Researcher: The target is a lipoyl-binding domain-containing protein from Rhodoblastus sphagnicola: MAGAGDEVAPLAGSVQSVDVTLGQAVKAGDKIVTIEAMKMKTEVHAHGEGKVVAIAVKAGDSVDTGAVLLTLA

The starting nanobody, numbered sequentially along its chain, is: QVQLVESGGGLVQAGGSLRLSCAASGYTSSIATMGWFRQAPGKEREGVAAMSLIFGIALYADSVKGRFTISRDKGKNTVYLQMDSLKPEDTATYYCAALPLGGVSEKDYQWGQGTQVTVSS

Here is the predicted structure of the unmutated complex.
């Protein structure tokens, strides 16, 4: 279940890369995760801002729509 | 079960436009994503555009960005693909696809029967 500061997968797919690291400062619009969904590569962009305090996925993971990818604080 | 019916295909001159529609019926309350794939003869099926019905975001294959727009009707499980500036390489059978919530792989997709788009030079 997503909470405050969580950034979530917009579509179901597989994680191709996590494009940020723990402690990294992130602004709204920054690329944070790349996933393959519907046979298309898509960049997930942050909706919030803050530092990355948790990363919930790694390359190769399957994610459902709405799965938490990482948390900003 | 979900049934998907595509319409709007046809023959068009290069540079022209078509609008495809895909109506979903049956047990549609669990659909999370709808989108479009295409397949030309002798080629693998490729993704074209998709829309999260939950989050309202769209994504596109690089080859169609700026030319194709996916949209939906509010309150209906119908999506559209507006195809502008068509090129002969866009010629293919276009398939609507739907992914239910909880589905994560290609085996979970529901598929339409396809509609032909032919772009003449």
């Amino acid at each position: 279940m997503a909470g405050a500061g969580d950034e979530v997968a917009p579509l179901a797919g597989s994680v191709q890369s996590v494009d940020v690291t723990l402690g990294q400062a992130v602004k709204a619009g920054d690329k944070i995760v790349t996933i393959e969904a519907m046979k298309m590569k898509t960049e997930v962009h942050a909706h919030g801002e803050g530092k990355v305090v948790a990363i919930a996925v790694k390359a190769g993971d399957s994610v459902d729509t709405g799965a938490v990818l990482l948390t900003l604080a | 079960q979900v049934q998907l019916v595509e319409s709007g295909g046809g023959l068009v001159q290069a540079g022209g436009s078509l609008r495809l529609s895909c109506a979903a019926s049956g047990y549609t309350s669990s659909i999370a994503t709808m989108g479009w794939f295409r397949q030309a003869p002798g080629k693998e099926r490729e993704g074209v555009a998709a829309m999260s019905l939950i989050f309202g975001i769209a994504l596109y294959a690089d080859s169609v960005k700026g030319r194709f727009t996916i949209s939906r009707d509010k309150g209906k499980n119908t999506v559209y693909l507006q195809m502008d500036s068509l090129k002969p390489e866009d010629t293919a059978t276009y398939y609507c696809a739907a992914l239910p919530l909880g589905g994560v792989s290609e085996k979970d997709y529901q598929w339409g029967q396809g509609t032909q788009v032919t772009v003449s030079s």

Modeller: All structures and binding effects here are predicted rather than measured.

Researcher: What happens with I to W at position 57 and L to Q at position 99 of the binder?

Modeller: The pair brings a predicted gain and becomes the parent, the design that further swaps build on. In CDR2, W57 keeps isoleucine's contact with target P10 and also reaches target L11. In CDR3, Q99 grazes target A12, as leucine does, and now target M38. Neither swap can take sole credit.

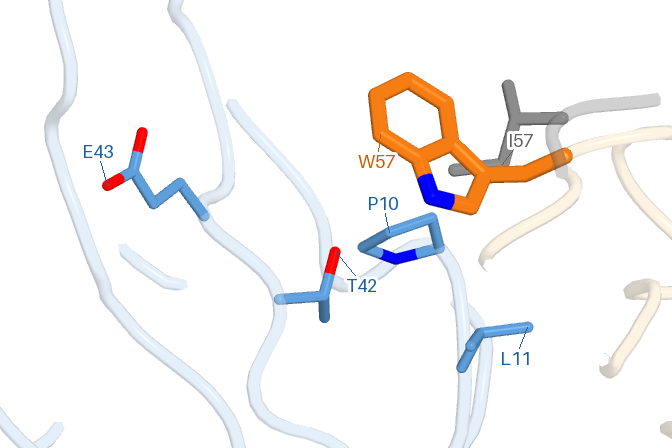
I to W at position 57, old side chain gray and new orange, with target P10, L11 and T42 in blue. Each close-up shows one of several predicted models, with close polar atoms joined by dashes; the text goes by what most predictions agree on, which may be fewer bonds.

Researcher: And A to W at position 50, with G to N at position 102?

Modeller: A large predicted loss, so the parent stays. Binder A50 sits against target M38, and binder G102's backbone hydrogen-bonds to target D64. The variant has no reliable placement, so crowding by tryptophan is only an inference.

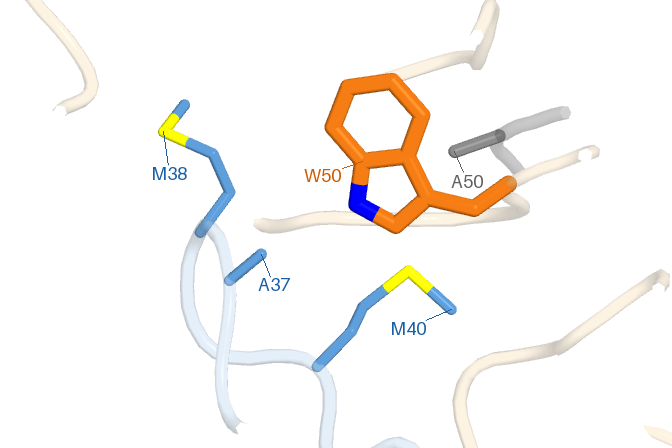
A to W at position 50, with target A37, M38 and M40.

Researcher: What about L to F at position 59 and L to A at position 101?

Modeller: They are predicted to be harmless, but aren't kept. Binder F59 trades target M40 for P10 while retaining L11 and T42. Either residue at 101 only brushes target D64.

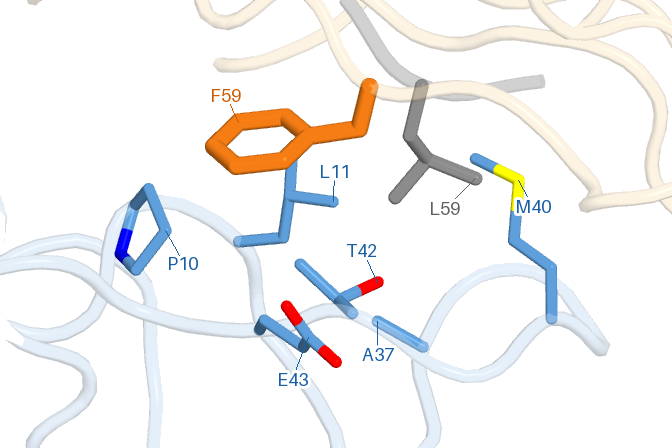
L to F at position 59, with target P10, L11, M40 and T42.

Researcher: W to H at position 57?

Modeller: This swap is expected to enhance affinity and is carried forward. Histidine gives up target L11, stays against P10 and hydrogen-bonds to T42. A smaller, polar ring probably suits a site bordered by both proline and a hydroxyl group.

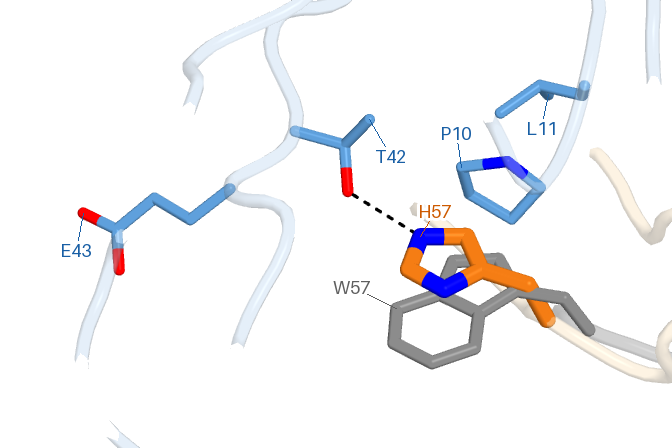
W to H at position 57, with target P10, L11 and T42.

Researcher: How does L to Y at position 59 fare?

Modeller: It is predicted to be harmful, so leucine stays. Tyrosine exchanges target A37 and M40 for P10, and binder H57 loses target P10 and T42. Since phenylalanine also leaves M40 in a neutral design, displacing H57 seems the likelier cost.

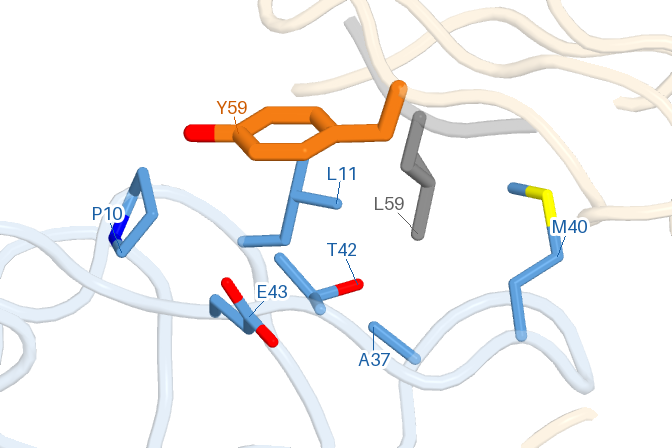
L to Y at position 59, with target P10, M40 and T42.

Researcher: F to Y at position 55?

Modeller: Predicted affinity is essentially unchanged, and the parent stands. Both rings lie against target V8, P10, T65 and G66, so the hydroxyl apparently adds little at this CDR2 position.

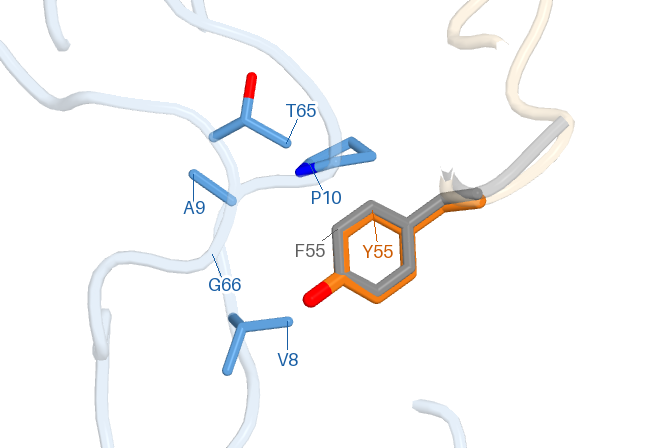
F to Y at position 55, with target V8, P10, T65 and G66.

Researcher: Take A to Q at position 50 with Y to S at position 109.

Modeller: That is expected to reduce affinity sharply and is dropped. Binder A50 and CDR3's Y109 both touch target M38 in the parent. No dependable complex emerges, but lengthening one side chain and removing the other's ring may spoil the methionine's nonpolar surroundings.

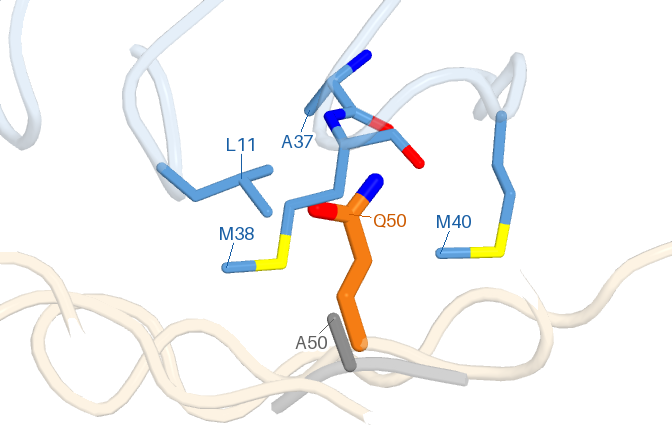
A to Q at position 50, overlaid on the parent's pose, with target A37, M38 and M40.

Researcher: E to T at position 106?

Modeller: A predicted loss, so glutamate remains. Either CDR3 residue only skims target K39, though threonine removes a charge complementary to lysine. The cost may also be indirect, as binder T33 leaves target M38 and binder V104 leaves target D64.

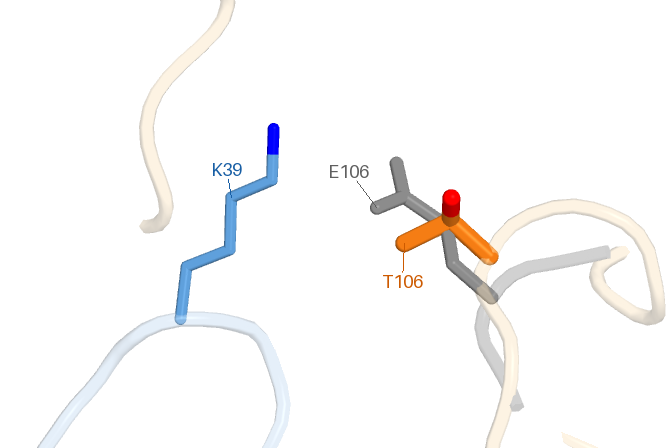
E to T at position 106, with target K39.

Researcher: What does G to Y at position 102 do?

Modeller: It is predicted to be harmless, without displacing the parent. The backbone hydrogen bond to target D64 disappears, as does binder A50's contact with target M38. Perhaps in compensation, binder Q99 and V104 settle against target A12, with Q99 hydrogen-bonding to its backbone.

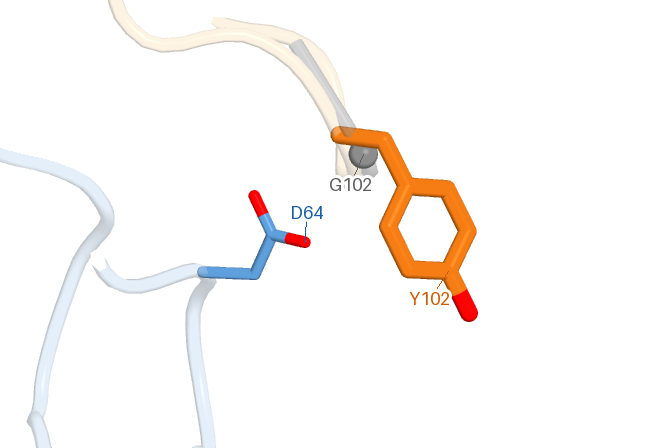
G to Y at position 102, with target D64.

Researcher: I to Y at position 54, together with H to N at position 57?

Modeller: The pair is expected to reduce affinity and is set aside. Binder Y54 touches target T65 just as isoleucine does. Binder N57 keeps target P10 but lacks the hydrogen bond to T42, a plausible cause, though the swaps aren't separated.

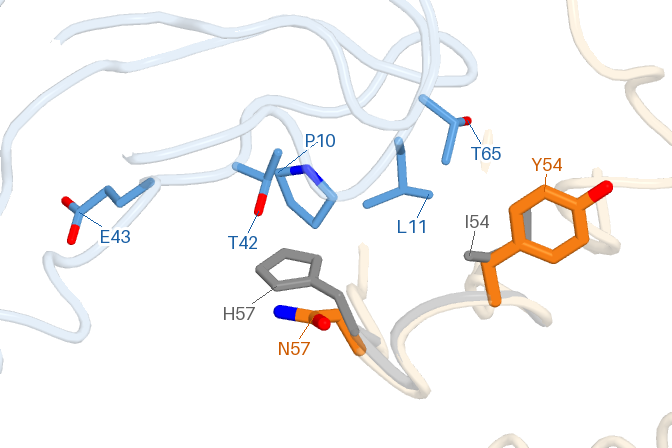
I to Y at position 54 and H to N at position 57, with target P10, T42 and T65.

Researcher: And F to H at position 55?

Modeller: This one is predicted to be harmful and isn't kept. Histidine holds target P10 but loses V8, T65 and G66, suggesting that this patch prefers a larger, less polar ring.

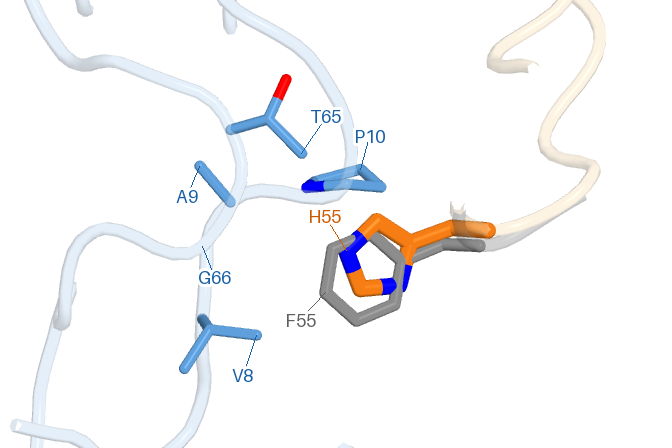
F to H at position 55, with target V8, P10, T65 and G66.

Researcher: Suppose F to Y at position 55 comes with A to I at position 58.

Modeller: Together they give a predicted gain, and both enter the parent. Binder Y55 keeps phenylalanine's contacts, while I58 grazes target T42, where alanine has no steady contact. Tyrosine alone is neutral on the same parent, which points to isoleucine or the combination. Binder Q99 gains the hydrogen bond to target A12, but so it does in the neutral Y102 design, leaving the mechanism unclear.

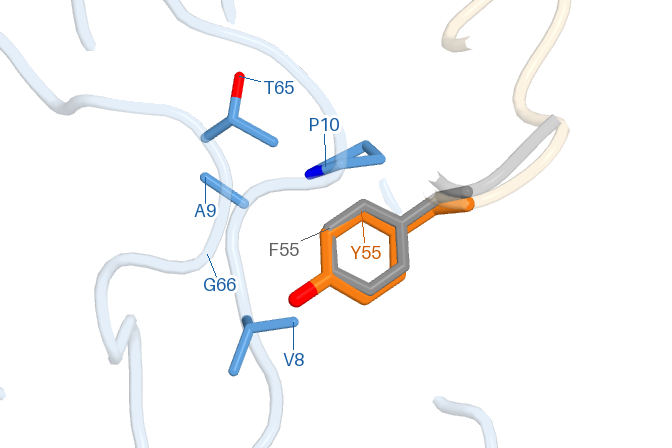
F to Y at position 55, with target V8, P10, T65 and G66.

Researcher: T to A at position 33?

Modeller: It is predicted to be helpful and is adopted. This CDR1 position shifts from target M38 to L11. Binder A50 regains target M38 and binder A32 meets target T65, although binder L59 leaves target L11. The smaller side chain may let the surfaces sit closer.

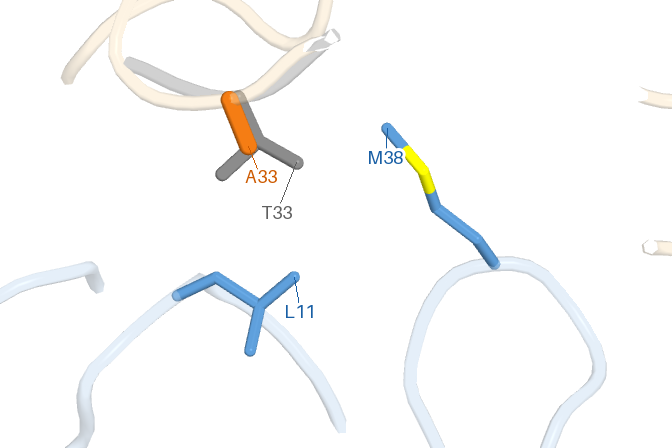
T to A at position 33, with target L11 and M38.

Researcher: What of A to N at position 50 and Y to D at position 55?

Modeller: The predicted loss is large, and the parent stays. There is no trustworthy pose to inspect. Asparagine may fit poorly beside target M38, while aspartate puts a charge in place of the ring covering target V8, P10, T65 and G66.

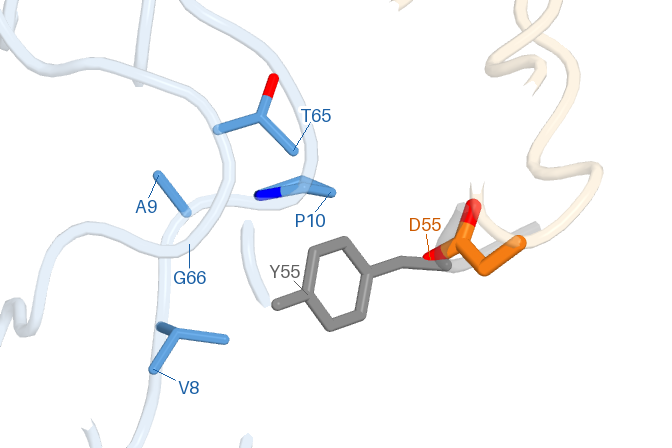
Y to D at position 55, with target V8, P10, T65 and G66.

Researcher: G to P at position 56, plus V to G at position 104?

Modeller: These are expected to enhance affinity, and both are kept. Neither residue at 56 steadily touches the target. Binder G104 loses valine's contact with target D64 and just brushes A12, while binder I54 regains target T65. Proline might stiffen CDR2, but the contacts don't reveal which swap helps.

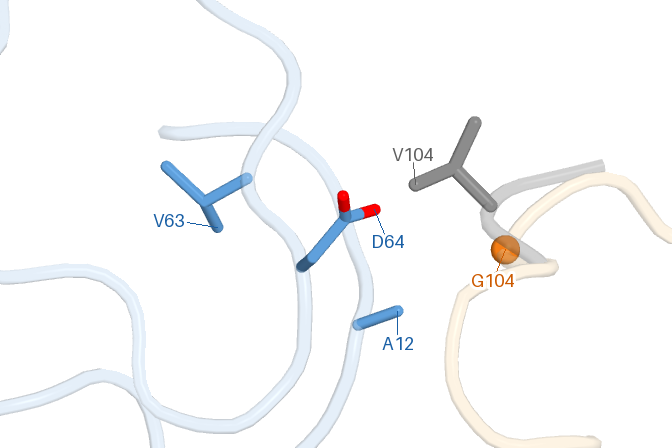
V to G at position 104, with target A12, V63 and D64.

Researcher: How about G to V at position 35 and Y to L at position 109?

Modeller: They are predicted to be very harmful and are discarded. Binder V35 presses on target M38, which glycine scarcely reaches, but binder L109 loses tyrosine's hold there. Binder F37 and R45 also lose target K39, and binder A33 loses target L11. Added bulk, the missing ring or both may unseat the target.

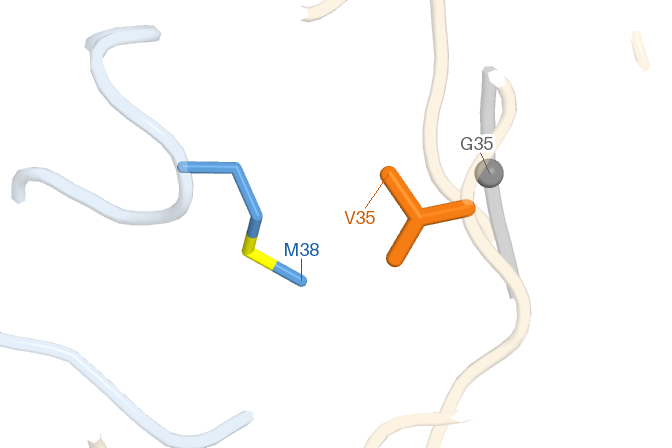
G to V at position 35, with target M38.

Researcher: Which design is best overall?

Modeller: The parent carrying A33, Y55, P56, H57, I58, Q99 and G104, with a confidently modelled interface and a large predicted gain over the start: QVQLVESGGGLVQAGGSLRLSCAASGYTSSIAAMGWFRQAPGKEREGVAAMSLIYPHILYADSVKGRFTISRDKGKNTVYLQMDSLKPEDTATYYCAAQPLGGGSEKDYQWGQGTQVTVSS

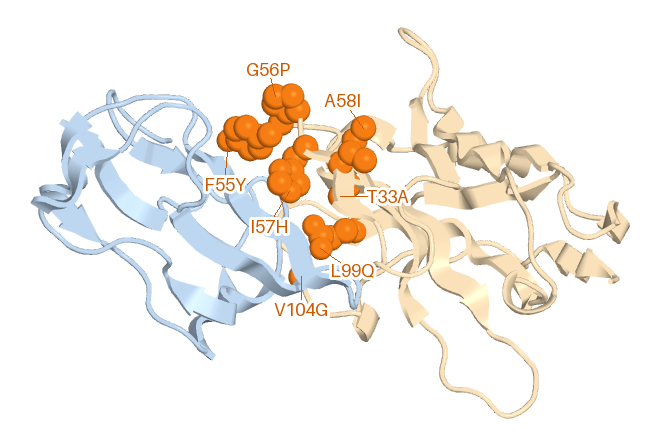
The final complex, target pale blue and binder pale orange, with side chains that differ from the start as orange spheres.

Researcher: So what does this target want from a binder?

Modeller: The predictions favor phenylalanine or tyrosine at binder 55 over target V8, P10, T65 and G66, histidine at 57 to hydrogen-bond with target T42, and leucine at 59 against target M40. They also favor small A33 beside target L11, and binder A50, F37 and Y109 around target M38. Binder S52 and Q99 hydrogen-bond to the target backbone, while acidic E106 pairs with target K39.

They disfavor histidine at 55, tyrosine at 59 and threonine at 106. Above all, every design that enlarges binder A50 or replaces Y109 suffers a large predicted loss. Each carries another swap too, but together they argue for leaving target M38 room, with aromatic side chains alongside.